Nanobody variants against an ASCH domain-containing protein

The chemical problem on this ASCH domain-containing protein from Bacillota was that glutamates and exposed backbone lay among aromatic and aliphatic side chains. Covering such a surface displaces water from polar groups, which then need new partners. Every binding effect and structure below came from a structure prediction model and its scoring of the interface, not from measurement.

Target: MKKTEHNSVGIMWKNYLETIGESISNTKKEYVSWHFEITEGAANKLAKLVLEGKKKATASSLWVYEYEGEPIPNEGDYSIITDWDGVAVCIIQTKRVEIIPFNLITGEHARKEGEGDLSLEYWRKVHEEFFTEECNTIDKEFTEGMPVIFEEFEVVYI

Starting nanobody: EVQLVESGGGLVQPGGSLTLSCAASGSRIVGRPAAWYRQAPGKKRELVAGILHGGILEYADSVKGRFTISRDNAKNSVYLQMNSLRAEDTAVYYCAVGGRTPDGDAHWGQGTLVTVSS

The two are predicted to dock like this:
């Protein structure tokens, strides 16, 4: 069943545009709205981490983007993060997109992603397991050299 | 895109067991977050069990120890093993699958009815 966008999303977008001197009718900017994960607890927890500035990045596989035929994230892209119920929490803007081999992800990258104990060891364990499973769906194998898309973002409106 | 079809629901006695299946087609679901939800008449849809990004499992308190969520990559399917069923487990059960990336939309099945006779 298709969800209707919560009224708060459009309101937040309009209010943000006003703070930068734009309006719905004259802006060329676009957004997408979404929540994290598939459960209420996880969605709300991760949205809170973003709002609090503790989660500033996300990592994904370039191979999956190529397999799906989808464009990678671009610097300047806007997202409106919602809670599980679709209520707007904040607007983020993508600030940097890097393609980094898995084995070259640093402790600083792991800290910016803001998950677990923030350590590189935790990051590698979780993502190796995740990417291994994901690679199998596209006839690839996990390798230490696999290309990771590391997307950094910041909150630009609350 | 991905289509989800639940099966395995039915009428069962209290204390019995059922296995629900969620067969996906149109796209592979391994590596995506997946969950089972349920909705009893007049109540809100509630989480039953989930497999989050990274393989982290989440269960509702009311089903811990009785239900197990699992995934079969070869069959592109998600399962819910339900044991020690109770009357309050009566509901329509829905399968949900999210995107591989944070901005991917969740997809939902049509549901399968589980009735535990009281």
């Amino acid at each position: 069943m298709k969800k209707t966008e919560h009224n708060s999303v459009g309101i937040m977008w309009k209010n943000y545009l006003e703070t930068i001197g734009e309006s719905i009718s004259n802006t060329k900017k676009e957004y997408v709205s979404w929540h994290f994960e598939i459960t209420e607890g996880a969605a709300n927890k991760l949205a809170k981490l973003v709002l609090e500035g503790k989660k500033k990045a996300t990592a994904s596989s370039l191979w999956v983007y190529e397999y799906e035929g989808e464009p990678i994230p671009n610097e300047g892209d806007y997202s409106i993060i919602t809670d599980w119920d679709g209520v707007a929490v904040c607007i983020i803007q993508t600030k940097r997109v890097e393609i980094i081999p898995f084995n070259l992800i640093t402790g600083e990258h792991a800290r910016k992603e803001g998950e677990g104990d923030l350590s590189l060891e935790y990051w590698r364990k979780v993502h190796e397991e995740f990417f291994t499973e994901e690679c199998n769906t596209i006839d690839k194998e996990f390798t230490e050299g696999m290309p990771v898309i590391f997307e950094e973002f910041e909150v630009v409106y609350i | 895109e991905v289509q989800l079809v639940e099966s395995g629901g039915g009428l069962v006695q209290p204390g019995g067991s059922l296995t629900l299946s969620c067969a996906a087609s149109g796209s592979r679901i391994v590596g995506r977050p997946a969950a089972w939800y349920r909705q009893a008449p007049g109540k809100k849809r509630e989480l039953v069990a989930g497999i989050l990004h990274g393989g982290i499992l989440e269960y509702a308190d009311s089903v811990k120890g009785r239900f197990t969520i699992s995934r079969d990559n070869a069959k592109n399917s998600v399962y819910l093993q339900m044991n020690s069923l109770r009357a309050e487990d009566t509901a329509v059960y829905y399968c949900a699958v999210g995107g591989r990336t944070p901005d991917g939309d969740a997809h939902w099945g049509q549901g399968t009815l589980v009735t535990v006779s009281s």

Numbering is sequential along each chain and follows no antibody scheme. All mutations were in the binder, and the parent sequence means the best design up to that point.

The first mutant, Ala96Ser, changed a CDR3 alanine that rested against target Ile38. It was predicted to bind more weakly and could not be placed reliably. A hydroxyl probably suited that nonpolar contact poorly.

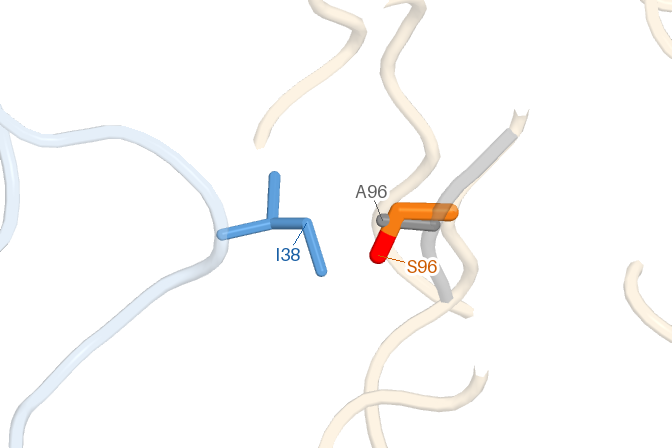
Ala96Ser beside target Ile38, with the old side chain gray, the new one orange and the target blue. Dashes in these pictures mark polar contacts in a single prediction; the text goes by what most predictions agree on, which may be fewer bonds.

His53Asp came with Arg100Thr. In CDR2, His53 had hydrogen-bonded to target Glu37 and touched Phe130, while Arg100 in CDR3 lay on target Val64 and formed a salt bridge with Glu68. The predicted effect was negative, and the binding pose was uncertain. Adding an acid while removing a base likely mismatched this acidic surface.

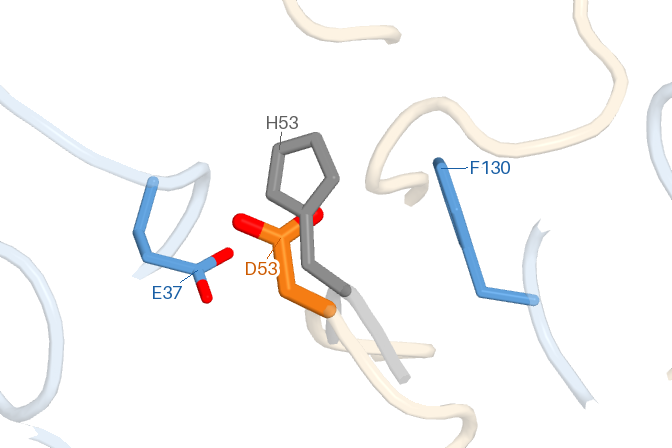
His53Asp with target Glu37 and Phe130.

Arg28Pro and Pro33Ala altered CDR1, where the arginine had bonded to the backbone of target Thr137 and the proline had touched target Ile38. Predicted binding was about the same, so the parent sequence stayed. Pro28 lay against target Tyr67 and Thr137, and Ala33 still met Ile38. New polar contacts elsewhere may have offset the losses.

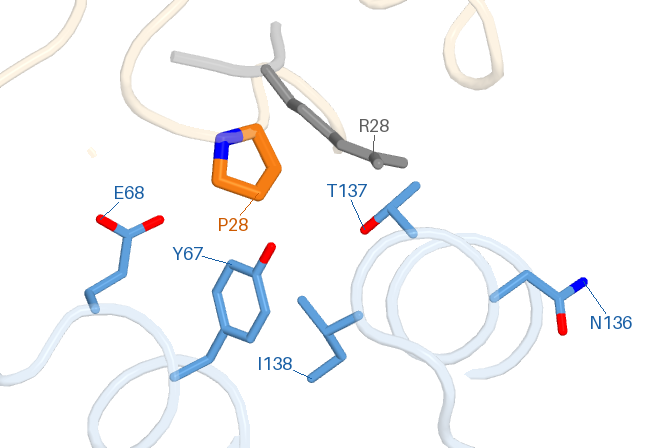
Arg28Pro with target Tyr67, Asn136 and Thr137.

His53Arg and Ala106Ile replaced the histidine on target Glu37 and Phe130 and a CDR3 alanine that only grazed target Ile38. This mutant was superior by the score and became the parent sequence. Arg53 kept the backbone hydrogen bond and the Phe130 contact, while Ile106 reached target Ile38 and Trp84. Either the positive charge or the added hydrophobic bulk could have helped.

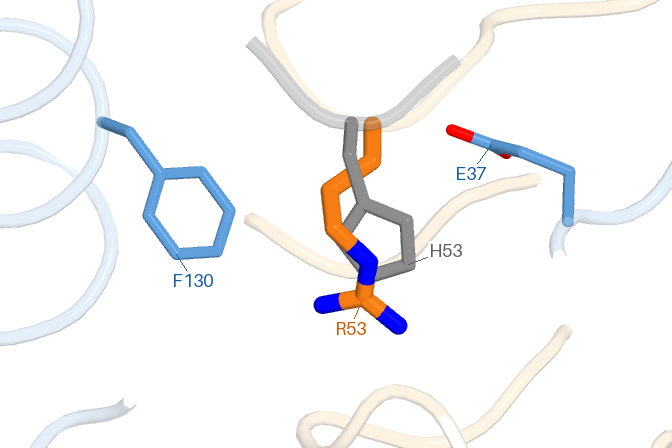
His53Arg with target Glu37 and Phe130.

Gly31Tyr was paired with Leu52Ser. The CDR1 glycine had skimmed target Phe130 and Glu133, and the CDR2 leucine had covered target Glu37, Thr39 and Ala42. The modelled interaction got much weaker, with no dependable pose. Lost leucine packing, crowding by tyrosine, or both may have been responsible.

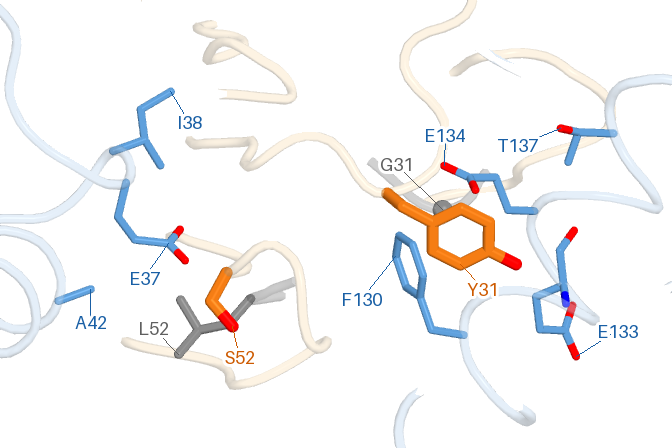
Gly31Tyr and Leu52Ser with target Glu37, Ala42, Phe130 and Glu133.

Asp103Phe and Asp105Gln removed two CDR3 acids, the first lying on target Trp34 and the second just brushing target Lys2. The mutant was inferior by the score. Phe103 touched target Val32 as well as Trp34, and Gln105 stayed peripheral, so the contacts did not explain the loss.

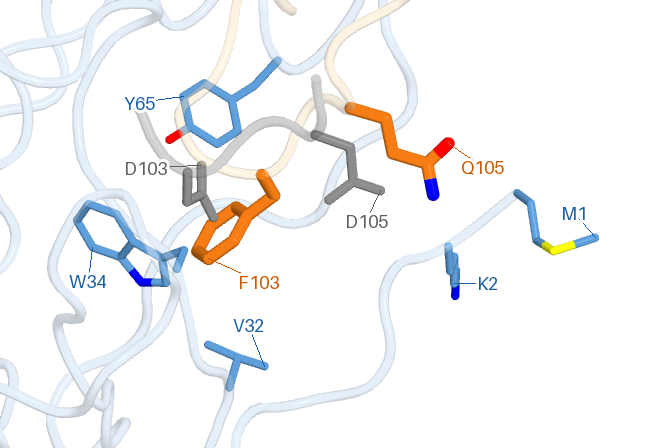
Asp103Phe and Asp105Gln with target Lys2, Val32 and Trp34.

Next came Arg53Leu with Arg100Lys. Arg53 had contacted target Glu37 and Phe130, and Arg100 had engaged target Val64, Glu68 and Thr137. The predicted effect was strongly negative. Leu53 held Glu37 but lost Phe130, and Lys100 retained only the Glu68 salt bridge. The reach and flat guanidinium group of one or both arginines probably mattered.

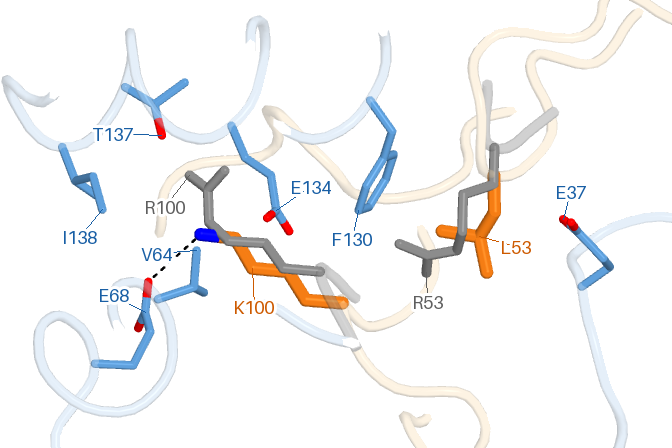
Arg53Leu and Arg100Lys with target Glu37, Val64, Glu68 and Phe130.

Gly31Asp and Asp105Leu changed two marginal contacts, one near target Phe130 and Glu133, the other near target Lys2. The modelled interaction was essentially unchanged, and neither mutation was kept. Asp31 met target Glu134 and Thr137, perhaps trading extra packing against charge repulsion, while Leu105 found no lasting partner.

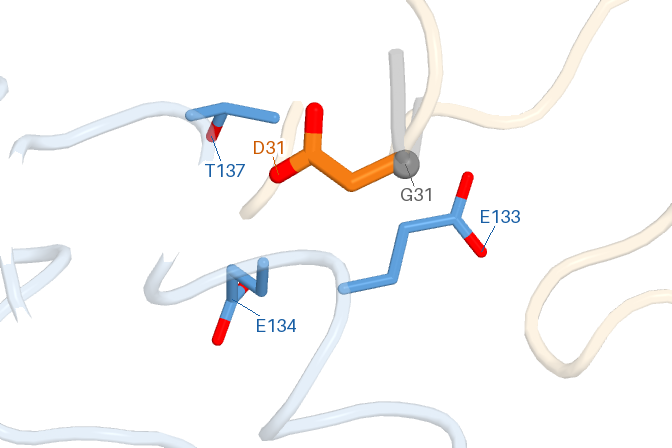
Gly31Asp with target Glu133, Glu134 and Thr137.

Ser27Ile and Glu58Leu replaced a CDR1 serine that scarcely reached target Glu68 and a framework glutamate hydrogen-bonded to target Thr39. This mutant was predicted to bind far more weakly, and its placement was unreliable. Leucine's inability to accept that hydrogen bond was a plausible cause, though Ile27 could have contributed.

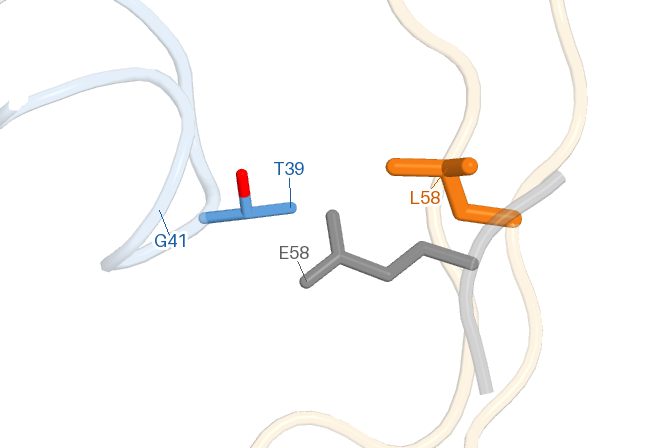
Glu58Leu with target Thr39 and Gly41.

Glu58Phe and Arg100Ile exchanged the same Thr39 partner and the arginine spanning target Val64, Glu68 and Thr137. The result was far inferior by the score, without a convincing bound arrangement. Neither new side chain could make the old polar bonds, which likely accounted for it.

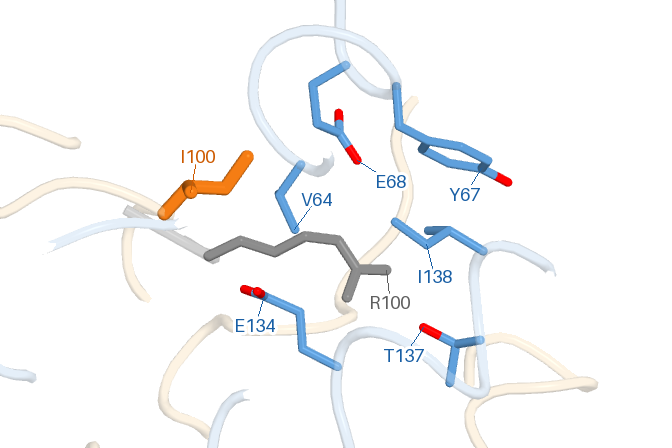
Arg100Ile with target Val64, Glu68 and Thr137.

Glu58Asp, on its own, shortened the acid bonded to target Thr39 by one methylene. The modelled interaction got weaker. Asp58 hardly reached the threonine, suggesting that this position needed glutamate's length and that charge was not enough.

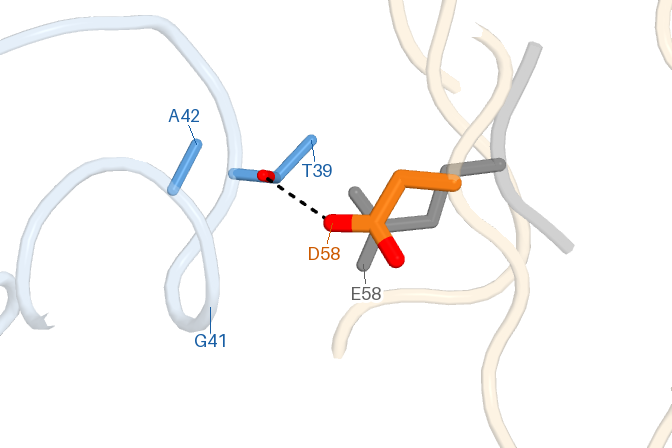
Glu58Asp with target Thr39, Gly41 and Ala42.

Gly98Arg, also alone, changed a CDR3 glycine in faint contact with target Ile38. The mutant was predicted to bind much more tightly and became the parent sequence. Arg98 lay along target His35, Phe36 and Glu37, hydrogen-bonding to the backbone of all three and to the histidine side chain. It apparently supplied donors that this loop could use.

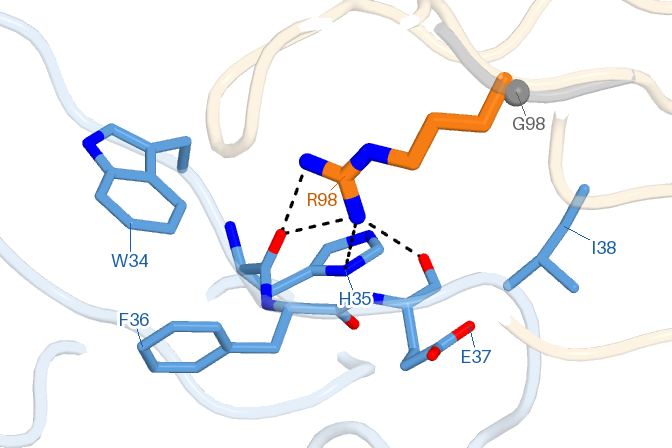
Gly98Arg with target His35, Phe36, Glu37 and Ile38.

Arg98Ser and Arg100Trp then replaced that loop-binding arginine and the one on target Val64 and Glu68. The predicted effect was large and negative. Ser98 lost the loop hydrogen bonds. Trp100 touched target Val64, Glu68, Glu134 and Thr137 but exchanged the salt bridge for a hydrogen bond. Broader packing seemingly could not repay those losses.

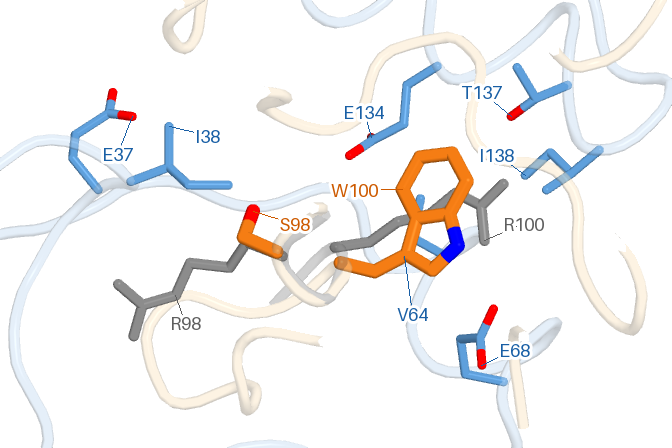
Arg98Ser and Arg100Trp with target Glu37, Ile38, Val64 and Glu68.

Gly54Phe and Thr101Leu changed a CDR2 glycine at the edge of target Phe130 and a CDR3 threonine on target Tyr65. The modelled interaction got stronger, and both were carried forward. Phe54 settled against target Val126, His127 and Phe130, and Leu101 met target Trp34. Binder Arg53 also gained a salt bridge to target Glu113, and binder Asn73 a hydrogen bond to target Glu133, although Arg98 lost one backbone bond. Greater nonpolar burial was a likely reason, but neither mutation was tested alone.

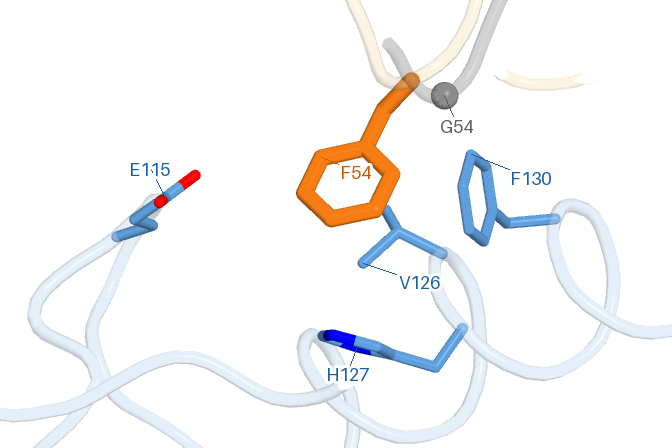
Gly54Phe with target Val126, His127 and Phe130.

Arg98Lys and Asp105Lys altered the arginine along target His35 to Glu37 and an aspartate now grazing target Lys3. The predicted effect was neutral, leaving the parent sequence in place. Lys98 still bonded to the backbone of target His35 and Glu37, so another long, positive donor appeared able to serve.

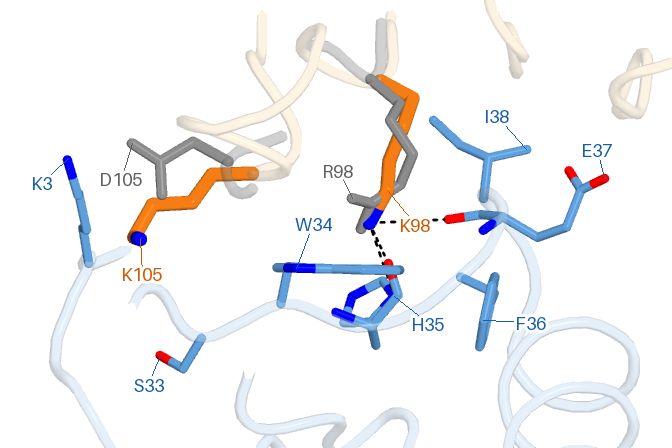
Arg98Lys and Asp105Lys with target Lys3, His35 and Glu37.

Pro102Met and Ile106Asn replaced a CDR3 proline lightly touching target Val32 and the isoleucine on target His35, Ile38 and Trp84. The mutant was about level by the score and was not adopted. Met102 reached target Trp34, Phe36 and Thr58, while Asn106 kept Ile38, bonded to His35 and lost Trp84. Gains and losses may have cancelled.

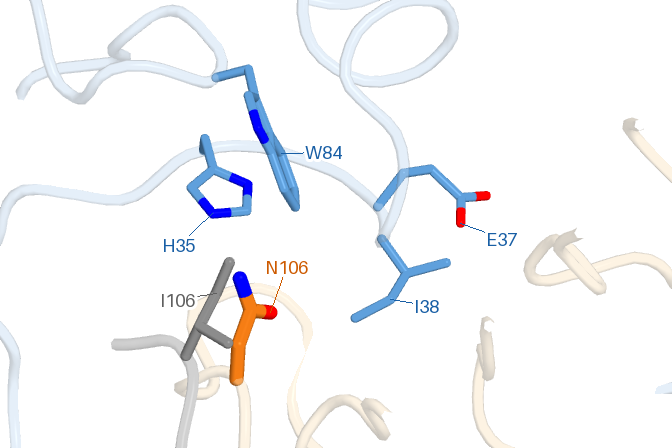
Ile106Asn with target His35, Ile38 and Trp84.

Val30Gly removed a CDR1 side chain that had rested on target Glu133, Glu134 and Thr137. The predicted effect was positive, and the mutation was kept. Gly30 made only slight contact, but binder Arg28 gained a salt bridge to target Asp139, and binder Arg100 reached target Tyr67. A smaller, more flexible residue may have let the loops settle more favorably.

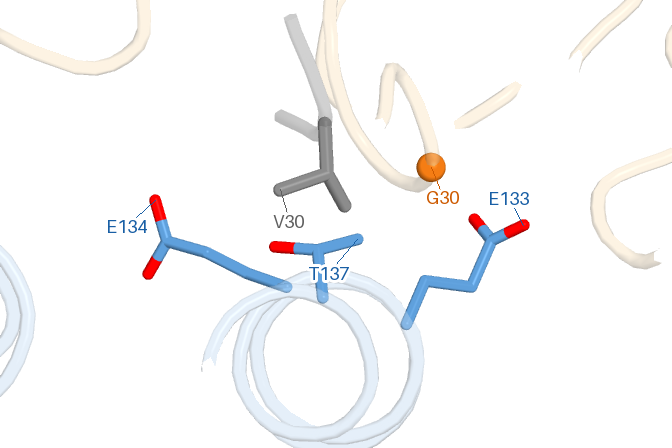
Val30Gly with target Glu133, Glu134 and Thr137.

That mutant was the best overall and was predicted to bind far more tightly than the start, with a confidently modelled interface. It carried Val30Gly, His53Arg, Gly54Phe, Gly98Arg, Thr101Leu and Ala106Ile.

Final nanobody: EVQLVESGGGLVQPGGSLTLSCAASGSRIGGRPAAWYRQAPGKKRELVAGILRFGILEYADSVKGRFTISRDNAKNSVYLQMNSLRAEDTAVYYCAVRGRLPDGDIHWGQGTLVTVSS

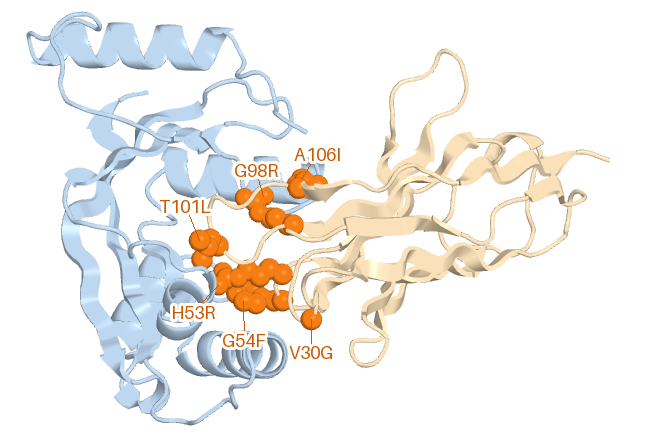
The final complex, with the target pale blue, the binder pale orange and side chains that differ from the start as orange spheres.

Overall, the predictions favored a binder that gripped the target loop from His35 to Thr39. The clearest preferences were a long, positive hydrogen-bond donor at binder position 98 and a full-length glutamate at 58, with binder Pro33, Ala35, Tyr37, Leu52 and Ile106 completing the cover. Around that core, they favored arginines at 53 and 100 facing target glutamates, an aromatic ring at 54 against the helix bearing target Phe130, and leucine at 101, although this evidence came from paired mutations. Glycine was preferred to valine at 30. The changes to avoid were shortening Glu58, putting serine at 96 and, less certainly, making 58 hydrophobic, shrinking Leu52 or replacing Arg53 or Arg100.